# Designing a minibinder against Encephalitozoon POP5

The binder covers a surface of POP5, a protein subunit of ribonuclease P/MRP from Encephalitozoon, where helices lie beside the edge of a β-sheet. The helices present aromatic and small side chains bordered by charged ones, and the strand offers exposed backbone.

Target sequence: MVRIKARYIVVKLRFEGNGSMPGREMLGSVIRSRVCTDYGIHVLSMVGSLVVVEYLPHNQVAVVRCDAPACKYVLFTIATIGEVSDLKCSMSVLWVSGILKRAMRRILRYVEKERVRK

Starting binder sequence: GIIKILKEIIKKVIALAKDKEFKKEFKKQLKILLDAGEFIFKKNKNNKEIIKKIEKYIKNFVKRLKEIA

Predicted complex (target, then binder):
């Protein structure tokens, strides 16, 4: 039985303005919706499993899980998204991994680097 | 194609950047965007919206670069 491999995309978020940071579920929903809007029905079945599996709003980092076939579509959407719930936002991909443990290490490394740099 | 032309324009923009850290981050994000865009373009030939989104991203990124420099 062939299993579809997952991809874990570590994302840095940059929000402008004074609005509240979106919640984990809202962030995932916006990304999923934008992928479907951008690429239509052909990609809809590929992004059904998309979810934000880790989200540290204070550090403005997240891990997005998607199926491997959807990864390029999700990466393009993340790179080109300009707002989340009417809050201006830019996103940068820090790391892409097929293994959750490595994605989590990247987040921890990023958080430690931010603390030292303060 | 159009994506190849965009890659050459982007290379010229990168060469003009003075901030070493910003240049490194821009190259990384650009590579991700272009690799994903080429894959999508091959799957959906004649998708002009994908090209326009890449152009918009590049223009916004160049604007940020000029503001930092």
């Amino acid at each position: 039985m062939v299993r579809i491999k997952a991809r874990y995309i570590v994302v840095k978020l940059r929000f402008e303005g004074n609005g509240s940071m979106p919640g984990r579920e809202m962030l995932g929903s916006v990304i999923r919706s934008r992928v479907c809007t951008d690429y239509g029905i052909h990609v809809l079945s590929m992004v059904g499993s998309l979810v934000v599996v880790e989200y540290l709003p204070h550090n403005q980092v997240a891990v997005v899980r998607c199926d491997a076939p959807a990864c390029k579509y999700v990466l393009f959407t993340i790179a080109t998204i300009g707002e989340v719930s009417d809050l201006k936002c830019s996103m940068s991909v820090l790391w892409v991994s097929g293994i959750l443990k490595r994605a989590m290490r990247r987040i921890l490394r990023y958080v430690e680097k931010e603390r030292v740099r303060k | 194609g159009i994506i190849k032309i965009l890659k050459e324009i982007i290379k010229k923009v990168i060469a003009l950047a003075k901030d070493k850290e910003f240049k490194k981050e821009f190259k990384k994000q650009l590579k991700i965007l272009l690799d994903a865009g080429e894959f999508i373009f091959k799957k959906n030939k004649n998708n002009k919206e994908i090209i326009k989104k890449i152009e918009k991203y590049i223009k916004n990124f160049v604007k940020r670069l000029k503001e930092i420099a």

Structures and outcomes here are computed, not measured, with each replacement's effect inferred from how a model rates the interface.

At the start, binder helix 2 runs from the target strand at S92–L94 across target K72, Y73 and F76, while helix 3 lies over target D38, Y39 and F76. Each design makes replacements in the incumbent, the best binder so far, and is compared with it.

## 1. K43V + I50V + K53E

Predicted binding is reduced with K43V + I50V + K53E. In the incumbent, binder K53 forms a salt bridge with target D38, I50 rests on target Y39 and F76, and K43 grazes target Y73. Glutamate may repel D38 and valine may leave a gap at position 50, but the model cannot place this variant reliably, so neither idea can be checked.

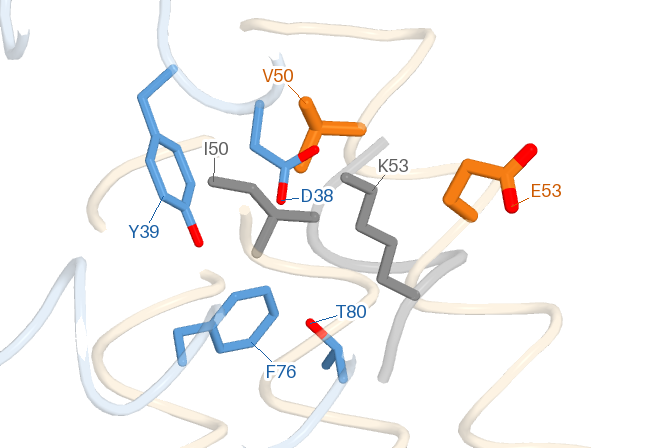
K53E and I50V overlaid on the incumbent's pose near target D38, Y39, F76 and T80, with old side chains gray, new ones orange and target residues blue. In every panel, a dashed line is a polar contact in that particular model; the text counts only contacts that most of the models share.

## 2. D35S + F39L

D35S + F39L is computed to be unfavorable. Binder F39 lies against target K72 and Y73 in the incumbent, while D35 only brushes K72. Leucine may cover that patch less well than a flat ring, although the variant has no dependable pose and the serine could also contribute.

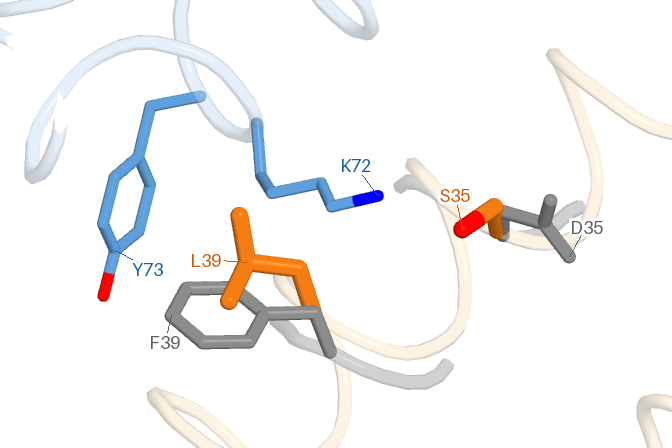
F39L and D35S on the incumbent's pose, beside target K72 and Y73.

## 3. K28R

K28R leaves predicted binding essentially unchanged. The binder's lysine touches target L94 and hydrogen-bonds to its backbone. Arginine gives up those contacts and sits near the like-charged target R106, which suggests that the lysine's hydrogen bond is dispensable. The starting binder remains the incumbent.

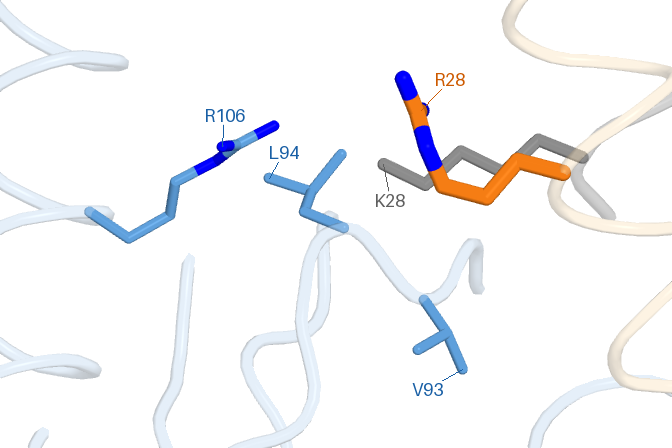
K28R with target V93, L94 and R106.

## 4. E25K + D35V + I54F

With E25K + D35V + I54F, the design is less likely to bind, by the model. Binder E25 and D35 make only glancing contact with target S92 and K72, respectively, while I54 meets target F76. Phenylalanine could crowd F76, and removing two acids may suit the target's basic residues poorly. With no trustworthy pose, both explanations are tentative.

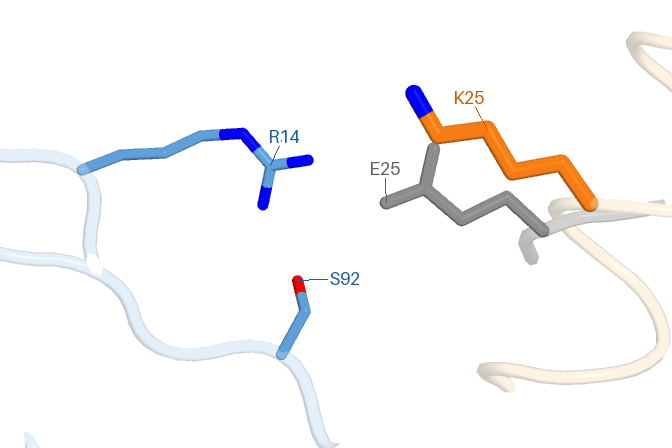
E25K superimposed on the incumbent's pose, near target R14 and S92.

## 5. E25S + I32F + I40Q

The modelled interaction gets weaker with E25S + I32F + I40Q. In the incumbent, binder I32 fits against target L75 and V93, and I40 against the rings of target Y39, Y73 and F76. Enlarging one hydrophobic contact and making the other polar could disturb both. The variant's placement is uncertain, and a role for E25S cannot be excluded.

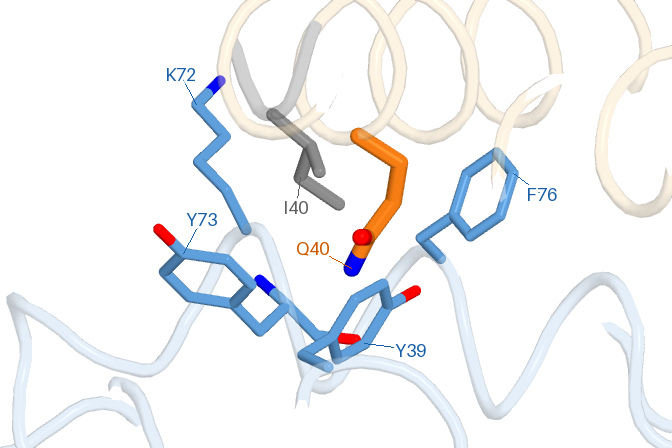
I40Q on the incumbent's pose, among target Y39, K72, Y73 and F76.

## 6. E21D

E21D is computed to be neutral and is not kept. Neither acid at binder position 21 makes a lasting contact with the target, and the charge is preserved. Elsewhere, binder L33 loses touch with target A79 at no evident cost.

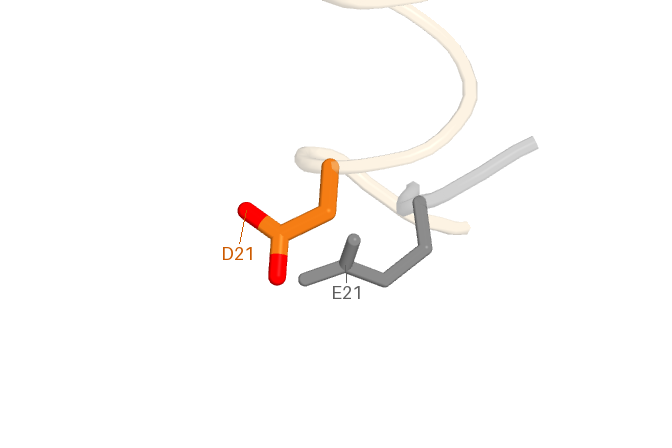
E21D, with no target residue near enough to show.

## 7. D35Q + I40L + N44K

D35Q + I40L + N44K reduces predicted binding, and the model finds no reliable pose. Leucine keeps binder position 40 hydrophobic, but its different branching may fit the target's aromatic cluster less well. The other replacements, at positions with little or no contact beforehand, make the binder more positive in the vicinity of target K72. Either effect could be responsible.

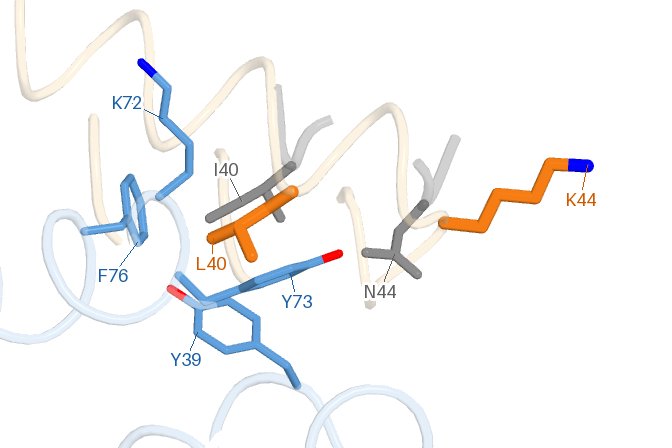
I40L and N44K overlaid on the incumbent's pose, with target Y39, K72, Y73 and F76.

## 8. Y57H

Y57H makes the design far more likely to bind, by the model, and it becomes the incumbent. The binder's tyrosine hardly reaches target A79, whereas histidine nestles among target R34, D38, F76 and T80 and hydrogen-bonds to D38. A smaller, polar ring appears to suit this partly charged, partly aromatic site.

The surrounding contacts shift too. Binder N44 gains a hydrogen bond to target Y73, and binder I58 meets target F76 as I50 leaves it. Binder K53 moves away from target R34 and trades its salt bridge with D38 for a hydrogen bond to the backbone of target T37.

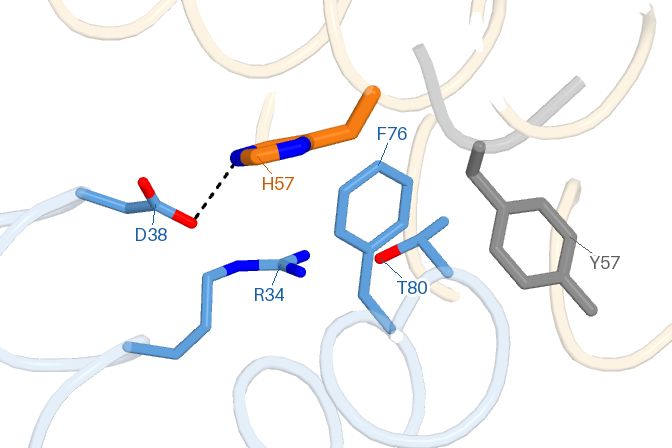
Y57H among target R34, D38, F76 and T80, with the old binder laid onto the new pose.

## 9. Q29N

The modelled interaction stays about as strong with Q29N, so the incumbent stands. Both binder amides touch target S92 and hydrogen-bond to the backbone of target V93. Either length evidently reaches the strand.

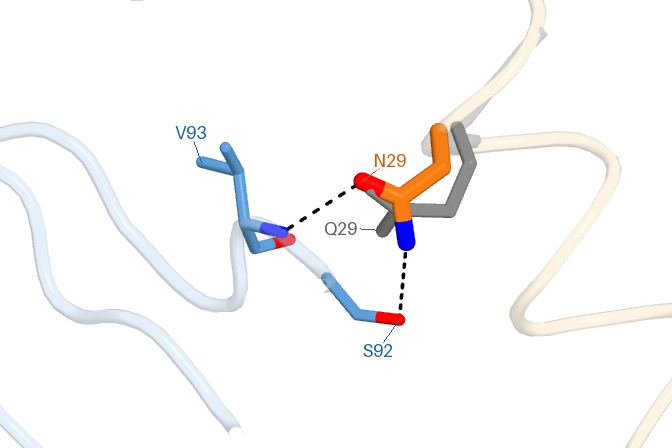
Q29N beside target S92 and V93.

## 10. F22R + K28R + I54V

Predicted binding is improved by F22R + K28R + I54V, and all three are carried forward. Binder F22 has no persistent contact, but R22 lies against target R14 despite their like charges. Binder R28 touches target L94 without the lysine's backbone hydrogen bond, and V54 keeps the contact with target F76.

Binder E25 gains a salt bridge to target R14 and a hydrogen bond to target S92, and binder E21 pairs with target K113, while L33 loses target A79. The new polar contacts may explain the gain, but no single replacement can be credited. K28R alone is neutral in design 3.

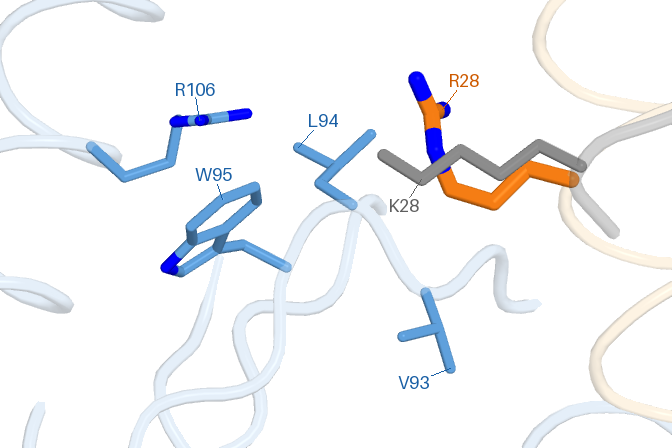
K28R with target V93, L94, W95 and R106.

## 11. L33H + F39Y + I40T

L33H + F39Y + I40T is computed to be strongly unfavorable. In the incumbent, these three binder residues together cover target Y39, K72, Y73 and F76. Each replacement adds a polar group to a largely nonpolar contact, which plausibly makes it harder to bury. The model settles on no convincing pose to confirm this.

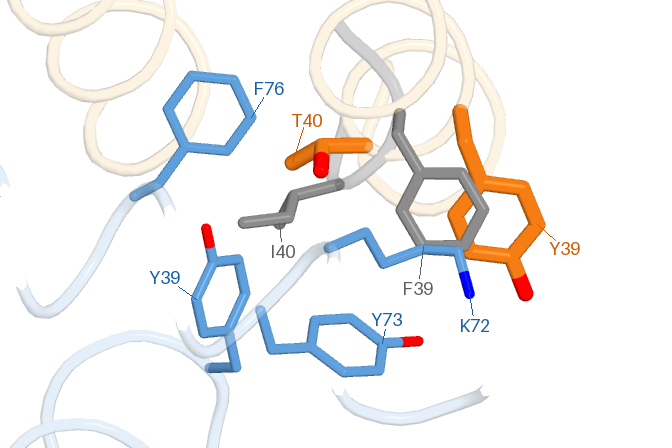
I40T and F39Y with target Y39, K72, Y73 and F76.

## 12. I50L + H57D + R64V

The modelled interaction gets much weaker with I50L + H57D + R64V. Binder D57 forms a salt bridge with target R34, but puts a negative charge beside target D38, where histidine offers a hydrogen bond. Binder R64 hydrogen-bonds to the backbone of target T80 and touches target G82, whereas V64 merely skims target S90. Binder L50 still meets target Y39. Positions 57 and 64 are thus the likelier causes, and a restored salt bridge from binder K53 to target D38 does not compensate.

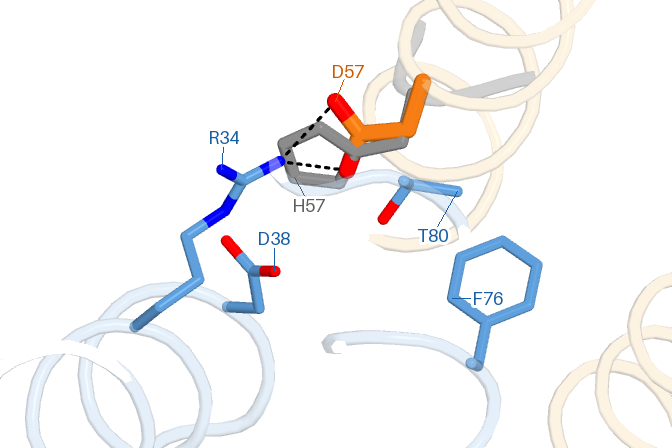
H57D among target R34, D38, F76 and T80.

## 13. K52R

Predicted binding is about the same with K52R, which is not retained. Neither side chain at binder position 52 engages the target consistently. Binder H57 picks up a hydrogen bond to target R34, without apparent benefit.

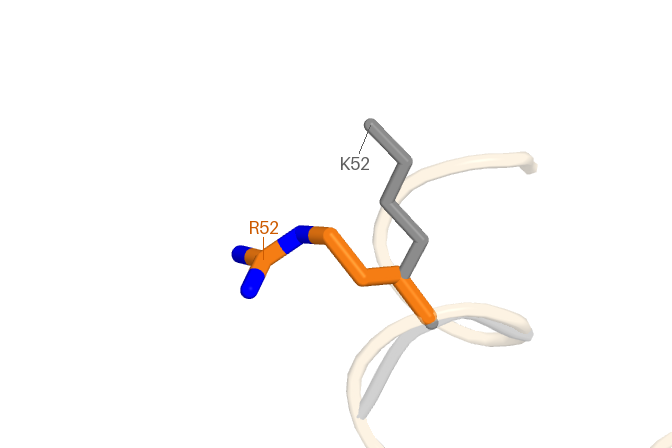
K52R, with no target residue within drawing range.

## 14. Q29N + L33I

Q29N + L33I is computed to be favorable and gives the new incumbent. Binder N29 keeps the contacts with target S92 and V93, adding a hydrogen bond to the backbone of target M91 and a contact with target A79. Where binder L33 touches only target F76, I33 also reaches A79 and T80. The salt bridge between binder E21 and target K113 is lost.

Q29N alone is neutral in design 9, on an earlier incumbent, so the gain may come from isoleucine's shape or from the two replacements fitting together.

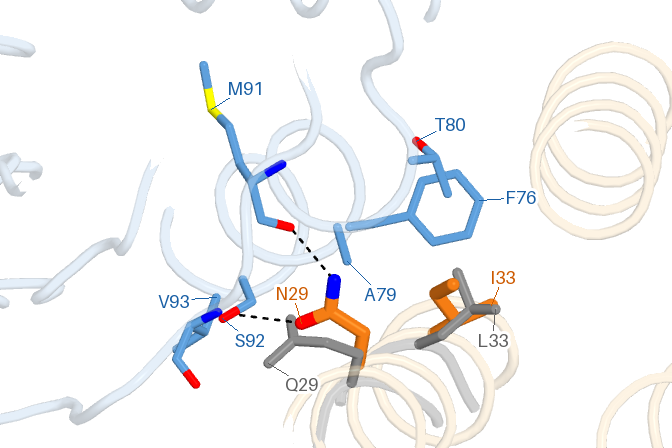
Q29N and L33I with target F76, A79, T80, M91, S92 and V93.

## 15. N29P

N29P sharply reduces predicted binding. The binder's asparagine hydrogen-bonds to the backbone of target M91 and V93, while proline has no donor and scarcely meets V93. Proline may also distort helix 2, which would fit binder R22 losing contact with target R14, and E25 with target S92.

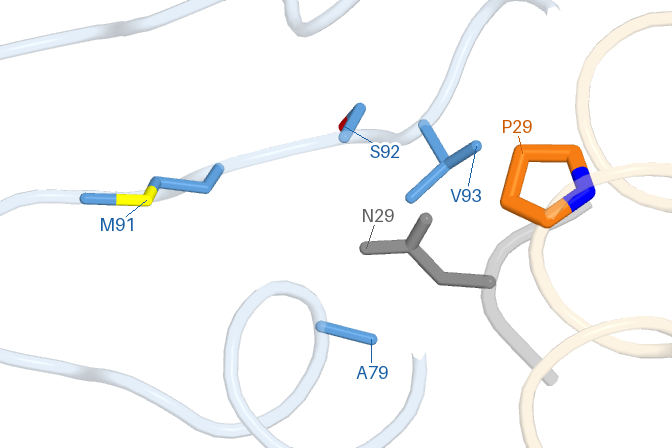
N29P beside target A79, M91, S92 and V93.

## 16. E49R

With E49R the design is about as likely to bind, by the model, and the incumbent is kept. Binder E49 has no stable contact, whereas arginine hydrogen-bonds to the backbone of target T37 and D38. Binder K53 meanwhile exchanges its bond to T37 for a salt bridge with D38. The polar contacts at this edge seem to be redistributed with little net effect.

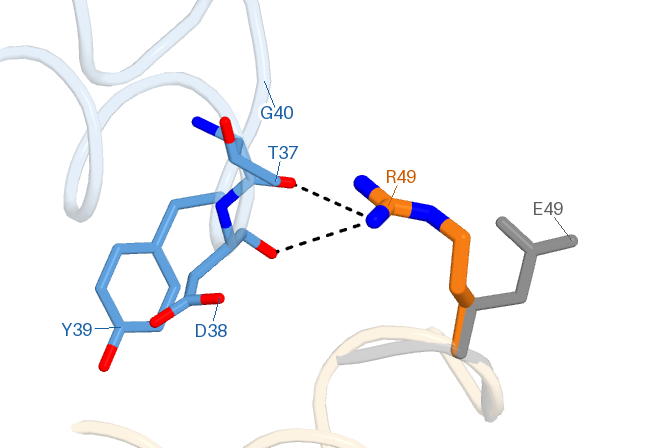
E49R near target T37, D38, Y39 and G40.

## 17. N29W + G37V + I40W

N29W + G37V + I40W makes the modelled interaction far weaker. All three add bulk: at binder N29, which bonds to the target strand, at G37, which grazes target F76, and at I40, which sits in the aromatic cluster. Crowding and lost hydrogen bonds are plausible causes, though the variant cannot be positioned with confidence.

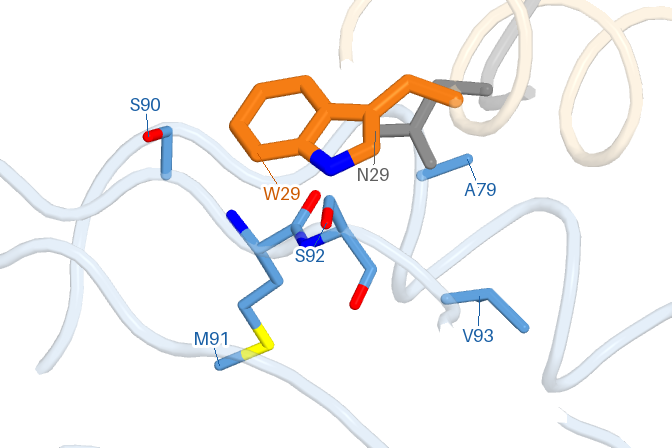
N29W on the incumbent's pose, with target A79 and S90–V93.

## 18. F39A + K53E

Predicted binding is greatly reduced by F39A + K53E. Binder A39 still touches target K72 but no longer reaches Y73. Binder E53 loses the hydrogen bond to target T37 and rests against the acidic target D38. Binder D35 also loses its salt bridge with target K72, which now lies near the like-charged binder K43. New contacts from binder I40 and V54 do not make up the difference. Both the missing ring and the charge reversal may matter, in line with designs 1 and 2.

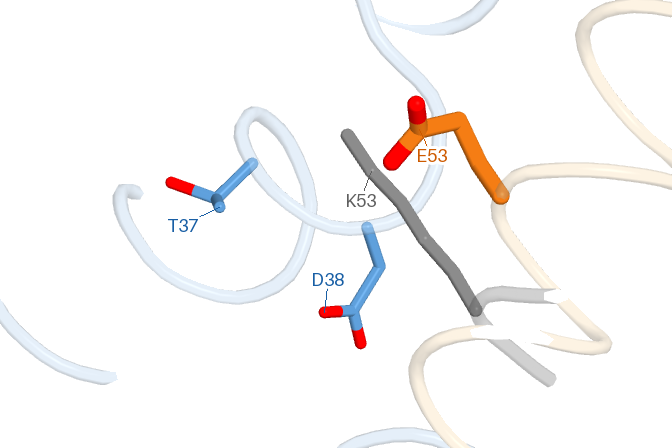
K53E beside target T37 and D38.

## The best design

Design 14 is the best overall and is far more likely to bind than the starting binder, by the model. It carries F22R + K28R + Q29N + L33I + I54V + Y57H, and its interface is predicted with confidence.

Final binder sequence: GIIKILKEIIKKVIALAKDKERKKEFKRNLKIILDAGEFIFKKNKNNKEIIKKVEKHIKNFVKRLKEIA

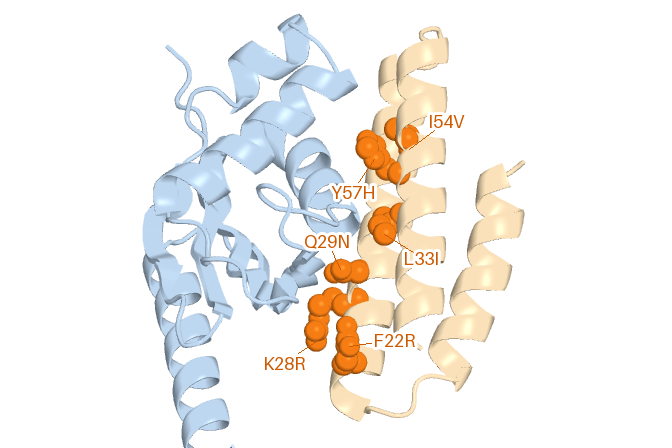
The final complex, with the target pale blue, the binder pale orange and side chains that differ from the start as orange spheres.

## What this target wants from a binder

The predictions favor a hydrophobic core around target F76, supplied by binder I33, A36, I40, V54 and I58. Binder I32 extends it to target L75 and V93, F39 to target K72 and Y73, and I50 to target Y39.

They also favor particular polar groups around that core. The clearest is histidine at binder position 57, a compact ring that hydrogen-bonds to target D38. Binder position 29 suits an amide that bonds to the target strand's backbone, with asparagine doing best alongside I33. At the rim, binder E25 and D35 pair with target R14 and K72, while binder K53 and R64 reach the backbone of target T37 and T80. The single replacements tried at binder positions 21, 28, 49 and 52 make little computed difference.

The predictions argue directly against proline at binder position 29. With less certainty, since these replacements come in combinations, they argue against acids at 53 or 57 facing target D38, removing the ring at 39 or the arginine at 64, and putting polar or bulkier side chains into the hydrophobic core.